Side-chain swaps in a minibinder against a YbaB/EbfC protein

A helical tyrosine, set amid greasy and acidic side chains, marks the binding site on this target, a YbaB/EbfC DNA-binding family protein from Pseudonocardiaceae. All structures and binding effects described here are computed, and none has been checked by experiment.

Target sequence: MFGEDLSRILDLGDPEEMARRLDELDRKMEQAQASYEQLEQVAEGMRITEVDPAGVTATVNVDGQVTELMTTPQITRLPAEQIGPTILACIVRAQSRIADRYREAAEQTGSDDDMTRHVIESYRQRYPAPEPETPKPDGTRTLKLGQLEDD

Starting 67-residue minibinder: MKSETKKIISILAQQTGAVSTLRAAVKRLIKDVDDGDDDDSDDYKKKIIYQIRIKITLKRSLAALLQ

Folding the sequences together gives this model.
Amino acid sequence: MFGEDLSRILDLGDPEEMARRLDELDRKMEQAQASYEQLEQVAEGMRITEVDPAGVTATVNVDGQVTELMTTPQITRLPAEQIGPTILACIVRAQSRIADRYREAAEQTGSDDDMTRHVIESYRQRYPAPEPETPKPDGTRTLKLGQLEDD
Amino acid sequence: MKSETKKIISILAQQTGAVSTLRAAVKRLIKDVDDGDDDDSDDYKKKIIYQIRIKITLKRSLAALLQ
């Protein structure tokens, strides 16, 4: 974060120059604090909604939690064994959008740095994008879960 | 479970506190040296003592930051 900046300042041989650089670092840190607070406000209000044409609507938040899950009667047109996998796929798609939505928020708030890039990469590893495959009746994608997988 | 952004904010808040403490300590040590005797024969020793004080203050602030 700012550890390397601080290390450079502390290697200076002139205490008065050190003090001036610490003033500058303090202002830079204040700006970063404001930018991250703005990012937190955007992230806290974030809602990512996916609609599956089979009759599923799923909403997740930035923590990957499902905050809304709705179905329509259309879902009963699926074979019973396909209803669960279809709902799960909708959730997984919603979760897979978190990384890009967070990246957009970090850019908008001026928080695009190494710290937020690590967070974005963590989201992509935890909630990977679905396979960019042609549409086919393939249940194997439903086995790649990002939300419920942990270490 | 804390949000990922709140974790960043928490780390930055701790670093900001440590930097502000270091900033104040450096300015105080500069002032203490400047208020000292005008005898140029001791200027070398004052610089050494001053650097030692800064280093001690820095180590304490870094230890707090690393917790």
């Amino acid at each position: 974060m700012f550890g390397e900046d601080l290390s450079r300042i502390l290697d200076l041989g002139d205490p008065e120059e050190m003090a001036r650089r610490l003033d500058e670092l303090d202002r830079k840190m204040e700006q970063a604090q404001a930018s991250y607070e703005q990012l937190e406000q955007v992230a806290e209000g974030m809602r990512i909604t996916e609609v599956d044409p089979a009759g599923v609507t799923a909403t997740v938040n930035v923590d990957g939690q499902v905050t809304e899950l709705m179905t329509t009667p259309q879902i009963t047109r699926l074979p019973a064994e396909q209803i669960g996998p279809t709902i799960l796929a909708c959730i997984v798609r919603a979760q897979s959008r978190i990384a890009d939505r967070y990246r957009e928020a970090a850019e908008q708030t001026g928080s695009d740095d190494d710290m937020t890039r690590h967070v974005i990469e963590s989201y992509r590893q935890r909630y990977p994008a679905p396979e960019p495959e042609t549409p086919k009746p393939d249940g194997t994608r439903t086995l790649k879960l990002g939300q419920l997988e942990d270490d | 479970m804390k949000s990922e952004t709140k974790k960043i904010i928490s780390i930055l808040a701790q670093q900001t506190g440590a930097v502000s403490t270091l900033r104040a300590a450096v300015k105080r040590l500069i002032k203490d040296v400047d208020d000292g005797d005008d005898d140029d024969s001791d200027d070398y020793k004052k610089k050494i003592i001053y650097q030692i004080r800064i280093k001690i203050t820095l180590k304490r602030s870094l230890a707090a930051l690393l917790q």

Swaps always refer to the binder. Each mutant is built on and compared with the current lead, initially the starting design.

Problem: Binder Ile8 rests against target Tyr36, Met115 and Thr116, while binder Arg23 touches target Leu22 and pairs with Asp23. What does I8F/R23N do?

Solution: It is predicted to weaken binding greatly, and no reliable bound structure emerges. The ring may crowd the space that isoleucine fills, and asparagine cannot form a salt bridge, but the two effects are not separated.

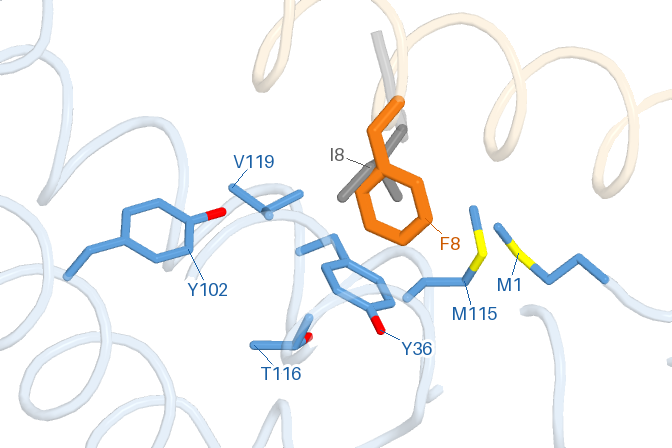
I8F near target Tyr36, Met115 and Thr116, with the old side chain gray, the new one orange and target residues blue. Throughout, dashed lines are the polar contacts of just the one model drawn; the text goes by what most predictions agree on, which may be fewer bonds.

Problem: Binder Leu12 touches target Met1, Phe2, Met29, Ala32, Gln33 and Tyr36; binder Arg53 has no lasting partner. How does L12N/R53E fare?

Solution: Predicted binding is about unchanged, so the starting design stays. Asn12 still meets target Tyr36 and hydrogen-bonds to Gln33 and the Met29 backbone, perhaps offsetting the lost greasy contact. Binder Glu53 stays free.

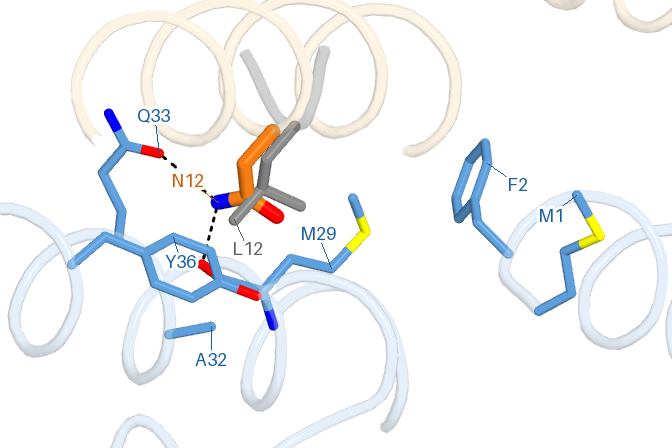
L12N among target Phe2, Met29, Gln33 and Tyr36.

Problem: Binder Leu12 sits in that same cluster, Ser20 grazes target Asp26, and the binder's loop residue Lys59 is unengaged. What follows from L12N/S20K/K59N?

Solution: This mutant is predicted to strengthen binding and becomes the current lead. Asn12 repeats its hydrogen bonds, Asn59 stays free, and Lys20 forms salt bridges with target Asp26 and Glu30. Matching this acidic pair is the likeliest benefit, though no swap is tested alone.

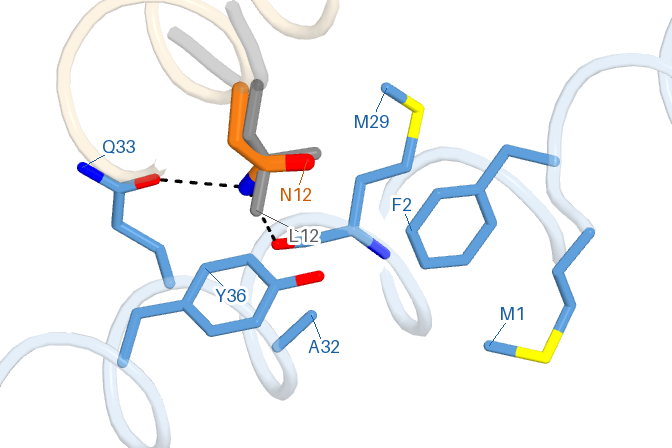
L12N beside target Met29, Ala32, Gln33 and Tyr36.

Problem: Binder Arg23 now pairs with target Asp23 and Asp26, binder Arg53 with target Asp11, and binder Leu65 covers target Phe2, Gly3 and Leu6. What about R23A/R53E/L65A?

Solution: Modelled binding holds about level, and the swaps are not kept. Ala23 retains only target Leu22, while the other two positions disengage. New contacts from binder Gln15 and Val19 to target Phe2 may compensate.

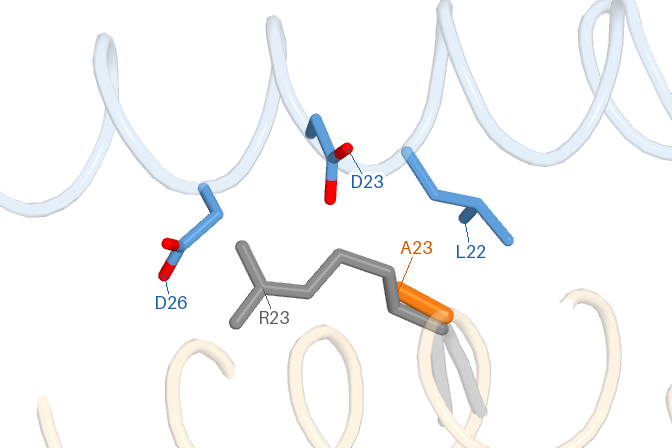
R23A opposite target Leu22, Asp23 and Asp26.

Problem: Binder Gln15 skims target Met29 and Met115, binder Val19 meets target Leu25, Asp26 and Met29, and binder Leu66 lies against target Leu6, Ser7 and Leu10. What does Q15M/V19L/L66V do?

Solution: The trio is predicted to weaken binding. Met15 and Leu19 both reach target Phe2, but Val66 loses its partners and binder Leu65 leaves target Gly3 and Leu6. Loosening the binder's third helix may outweigh the gains.

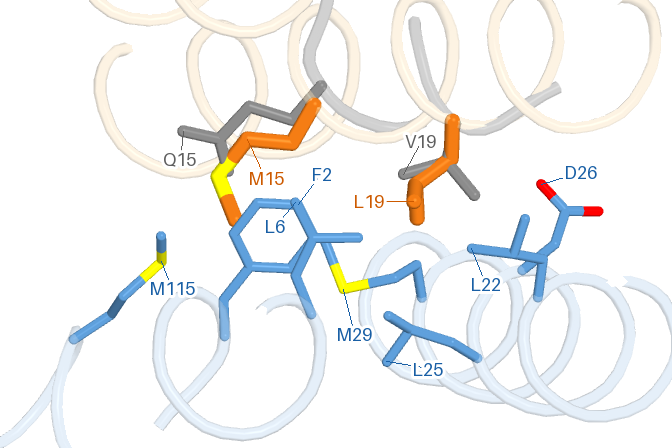
V19L and Q15M near target Phe2, Leu25, Met29 and Met115.

Problem: Binder Lys20 and Arg23 pair with the target's acidic patch of Asp23, Asp26 and Glu30; binder Leu29 has no steady partner. How does K20L/R23F/L29G compare?

Solution: It is predicted to weaken binding sharply, leaving the binder without a dependable placement. Greasy side chains cannot replace salt bridges, and glycine may also destabilize the helix.

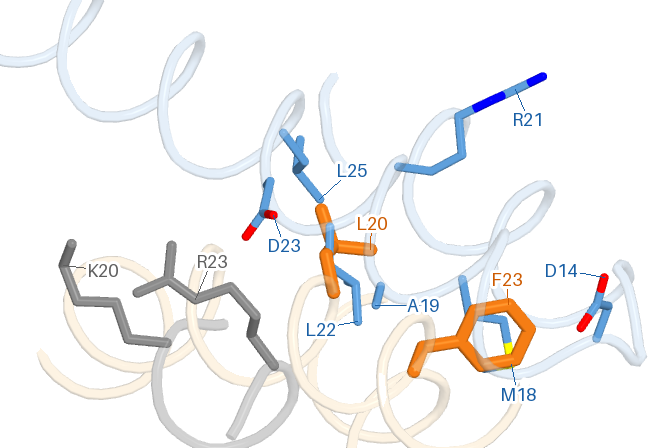
K20L and R23F overlaid on the earlier design's pose, near target Ala19, Leu22 and Asp23.

Problem: Binder Val19 nestles against target Leu25, Asp26 and Met29, and binder Lys27 pairs with target Asp23. What comes of V19Y/K27R?

Solution: Weaker binding is predicted. Tyr19 reaches target Leu6 and hydrogen-bonds to the Phe2 backbone, while binder Arg27 keeps the salt bridge and adds target Ala19. However, binder Thr16 leaves target Met29, suggesting that the bulky ring disturbs the neighboring fit.

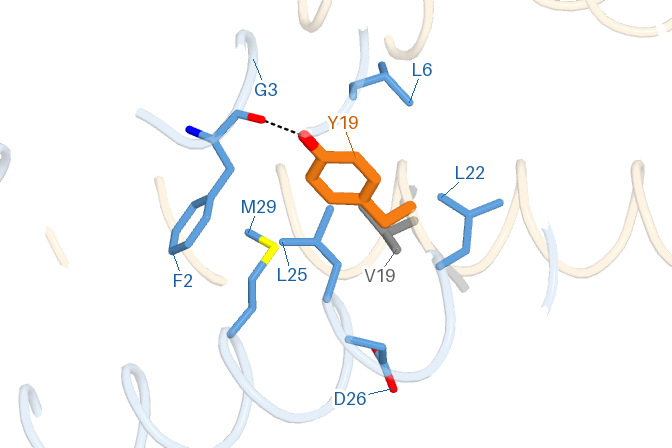
V19Y among target Phe2, Leu6, Leu25 and Met29.

Problem: Binder Leu22 touches the target's own Leu22, binder Arg53 pairs with target Asp11, and binder Leu66 covers target Leu6, Ser7 and Leu10. What does L22R/R53E/L66F do?

Solution: It is predicted to weaken binding severely, with no trustworthy complex to inspect. R53E has appeared in neutral mutants, so suspicion falls on putting a charge in a greasy spot at binder position 22 or a ring at 66.

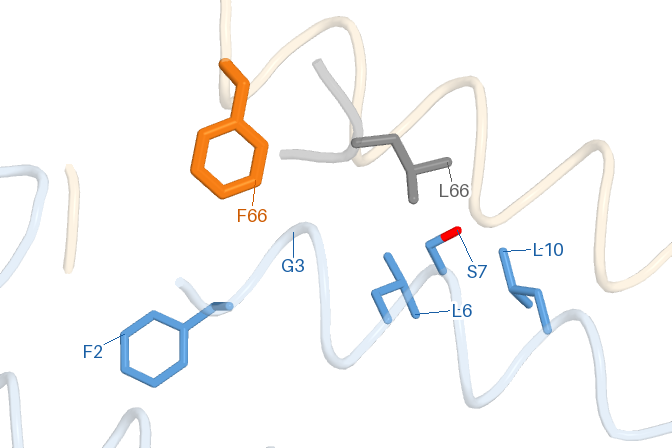
L66F superposed on the earlier design's pose, beside target Leu6, Ser7 and Leu10.

Problem: Binder Arg23 leans on target Leu22 and bridges Asp23 and Asp26; binder Ala63 makes no lasting contact. How does R23K/A63L fare?

Solution: The pair is predicted to strengthen binding and is carried into the current lead. Lys23 keeps the same partners and Leu63 stays off the target, so the contacts do not explain the gain.

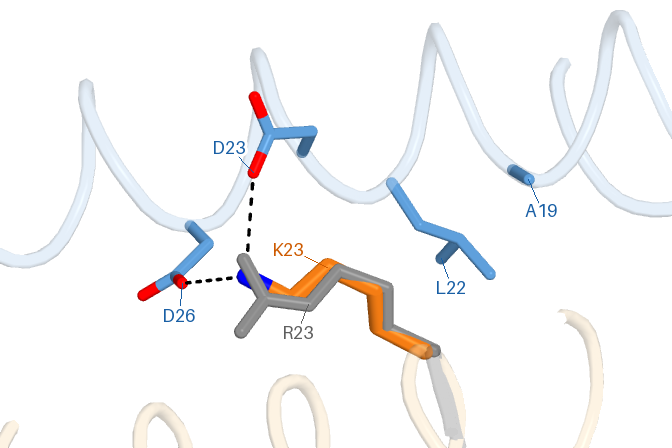
R23K facing target Leu22, Asp23 and Asp26.

Problem: Binder Glu4 touches target Val119 and Tyr123 and pairs with Arg126. Binder Lys45 meets target Pro15, and binder Leu66 meets target Leu6, Ser7 and Leu10. What about E4P/K45R/L66V?

Solution: These swaps are predicted to weaken binding. Arg45 gains a salt bridge to target Asp14, but Pro4 keeps only target Val119, and Val66 only target Leu6. Losses at both ends of the binder probably outweigh the new bridge.

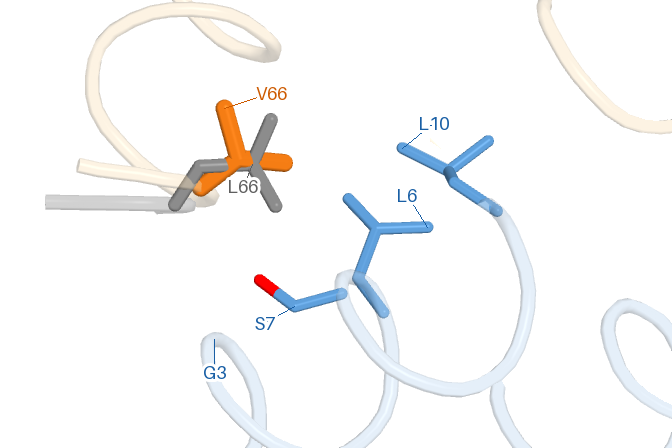
L66V beside target Leu6, Ser7 and Leu10.

Problem: Binder Ser3, just ahead of the first helix, hydrogen-bonds to target Glu40. What does S3D change?

Solution: Predicted binding hardly moves, and serine stays. Asp3 loses the hydrogen bond, and binder Glu4 parts from target Tyr123 and Arg126, suggesting that these edge contacts are dispensable.

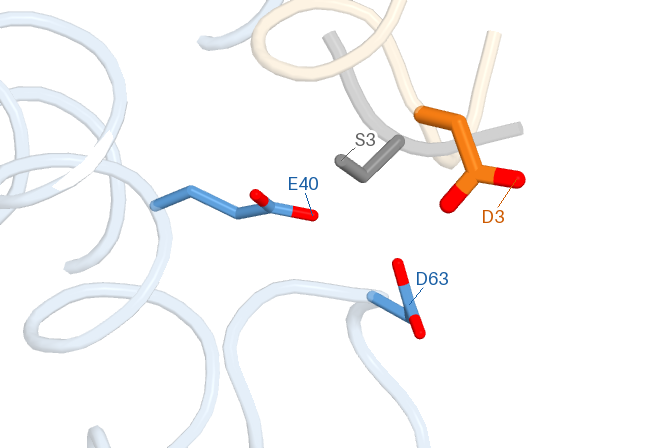
S3D with target Glu40 and Asp63.

Problem: Binder Glu4 pairs with target Arg126, and binder Ile56, in the second helix, rests on target Leu10. How does E4R/I56R compare?

Solution: Binding is predicted to weaken. Arg4 keeps target Val119 and Tyr123 but trades the salt bridge for a hydrogen bond to Ser122. Binder Arg56 abandons target Leu10. Charge repulsion near target Arg126 and lost greasy contact could each contribute.

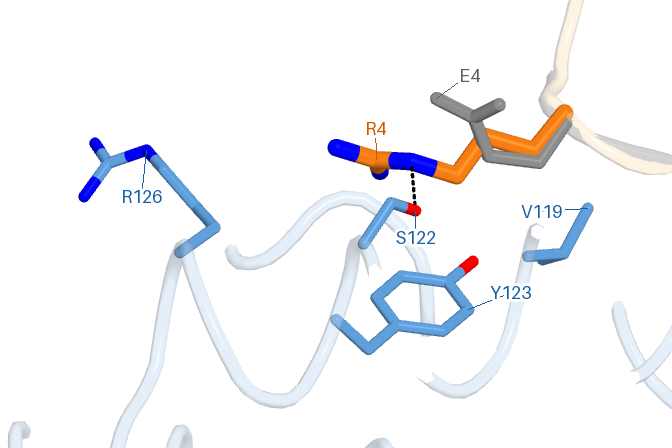
E4R near target Val119, Ser122, Tyr123 and Arg126.

Problem: Binder Gln15 only brushes target Met29. What does Q15W do?

Solution: This single swap is predicted to weaken binding. Trp15 engages target Gly3, Leu6 and Met29, but binder Ile49 loses target Pro15, and binder Arg53 loses target Leu10 and Asp11. The large ring may win local contact by shifting the second helix's fit.

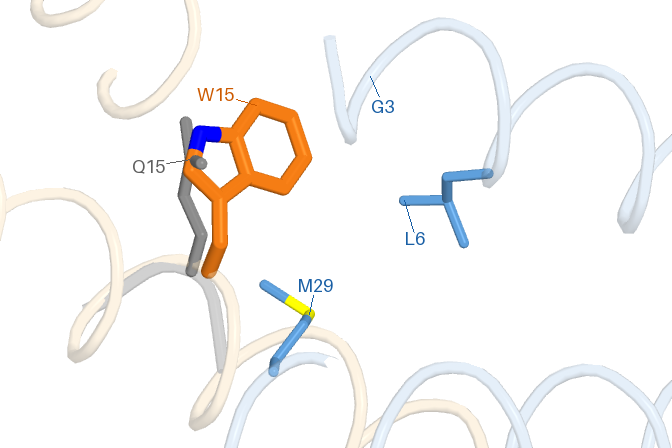
Q15W with target Gly3, Leu6 and Met29.

Problem: Binder Lys20 bridges target Asp26 and Glu30, while binder Leu22 meets target Leu22. What follows from K20R/L22Q?

Solution: The mutant is predicted to weaken binding. Arg20 preserves both bridges, whereas Gln22 only grazes target Leu10 and Leu22. A polar group in a greasy spot is the likelier cause, although arginine may share the blame.

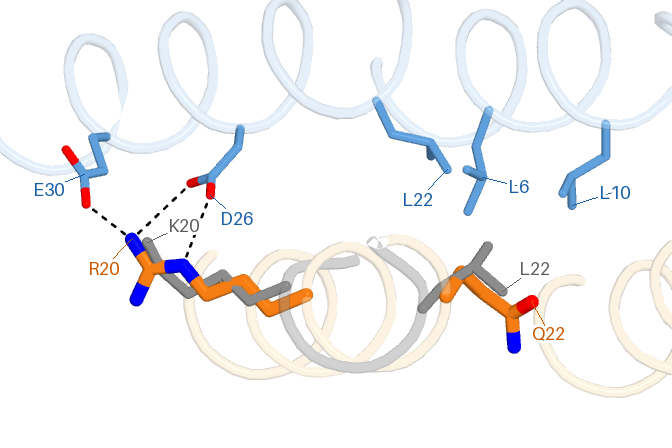
K20R and L22Q with target Leu10, Leu22, Asp26 and Glu30.

Problem: Binder Lys20 holds the same acidic pair, and binder Leu65 and Leu66 cover the target helix from Phe2 to Leu10. How does K20E/L65K/L66K fare?

Solution: The prediction is weaker binding. Glu20 sits near the like charges of target Asp26 and Glu30, and neither new lysine holds a contact. Repulsion and lost hydrophobic cover plausibly add up.

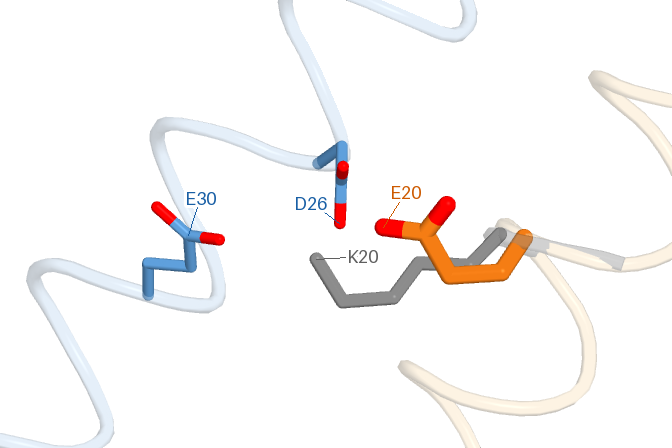
K20E opposite target Asp26 and Glu30.

Problem: Binder Ala13 lightly touches target Gln33, and binder Lys20 pairs with target Asp26 and Glu30. What about A13G/K20Q?

Solution: Together they are predicted to weaken binding. Gly13 still skims target Gln33, while Gln20 replaces the salt bridges with a hydrogen bond to target Asp26. Either the missing charge or glycine's flexibility could be responsible.

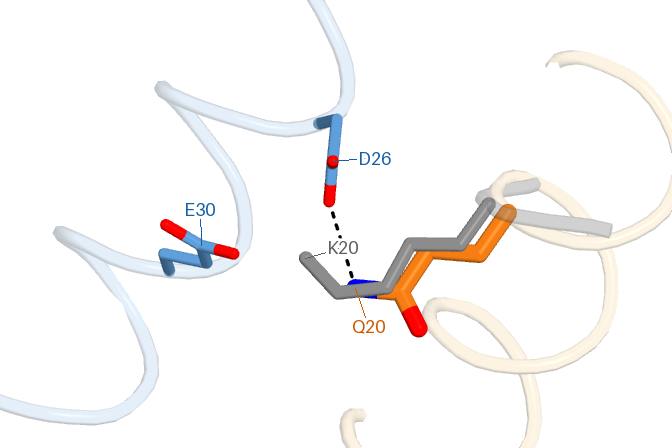
K20Q beside target Asp26 and Glu30.

Problem: Binder Thr5 touches target Leu39 and Glu40 and hydrogen-bonds to Tyr102. Binder Ile9 meets target Gln33, Tyr36, Glu37 and Glu40, and binder Arg53 holds target Leu10 and Asp11. What does T5Q/I9L/R53Q do?

Solution: It is predicted to weaken binding greatly. Gln5 merely touches target Tyr102, Leu9 keeps only target Tyr36 and Glu37, and Gln53 disengages. Binder Ser3 and Glu4 also lose their polar links, suggesting that the beta-branched threonine and isoleucine help seat this end of the helix.

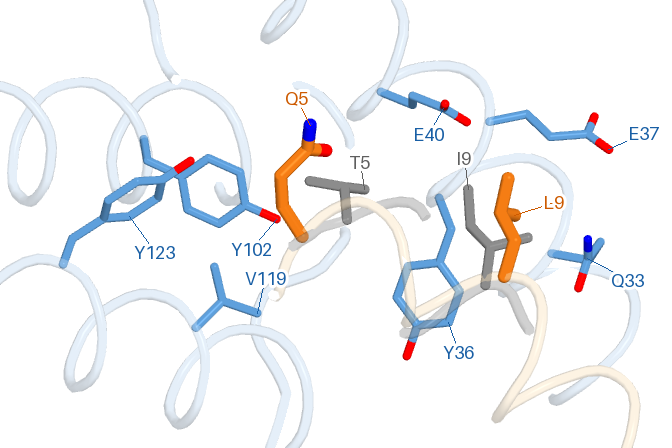
T5Q and I9L near target Gln33, Tyr36, Glu40 and Tyr102.

Problem: Binder Ile56 sits against target Leu10. How does I56V compare?

Solution: The swap is predicted to strengthen binding and joins the current lead. Valine is one carbon smaller and touches the same target leucine, so the contacts offer no clear reason.

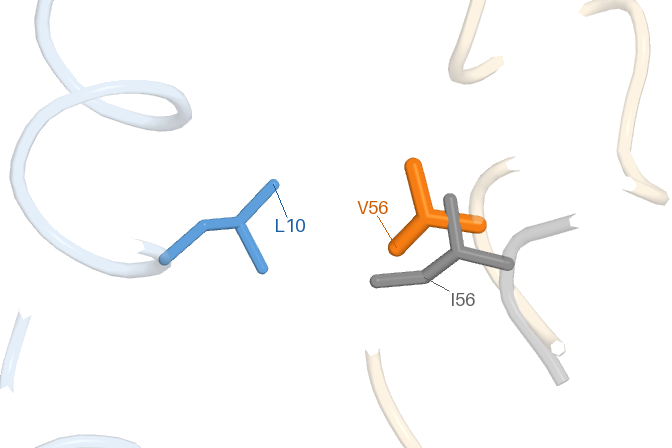
I56V next to target Leu10.

The best design overall carries L12N/S20K/R23K/I56V/K59N/A63L. It is predicted to bind far more strongly than the start, with a confidently modelled interface.

Final sequence: MKSETKKIISINAQQTGAVKTLKAAVKRLIKDVDDGDDDDSDDYKKKIIYQIRIKVTLNRSLLALLQ

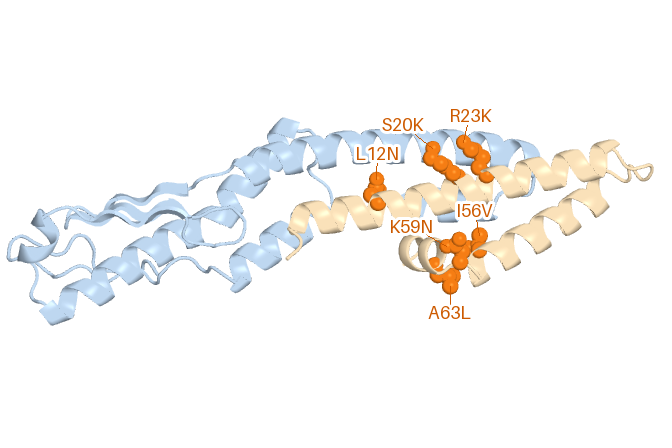
The final complex, with the target pale blue, the binder pale orange and side chains that differ from the start as orange spheres.

The predictions favor a long first helix that matches the target's changing surface. Binder Thr5, Ile8 and Ile9 fit the region around target Tyr36, and binder Asn12 offers hydrogen bonds nearby, though leucine appears comparable. Lysines at binder positions 20 and 23 suit target Asp23, Asp26 and Glu30. The case for positive charge is firmer at 20, since a mutant with alanine at 23 holds level.

Elsewhere, the predictions favor modest hydrophobic side chains: binder Val19 against target Leu25 and Met29, binder Leu22 against target Leu22, and binder Val56 and Leu66 around target Leu10. They disfavor extra bulk at binder positions 8, 15 and 19, an acidic or neutral residue at 20, polar groups at 22, 56 and 66, a shorter or aromatic side chain at 66, and new glycines in the first helix. Most of these preferences are inferred from combined swaps and remain tentative for any single position.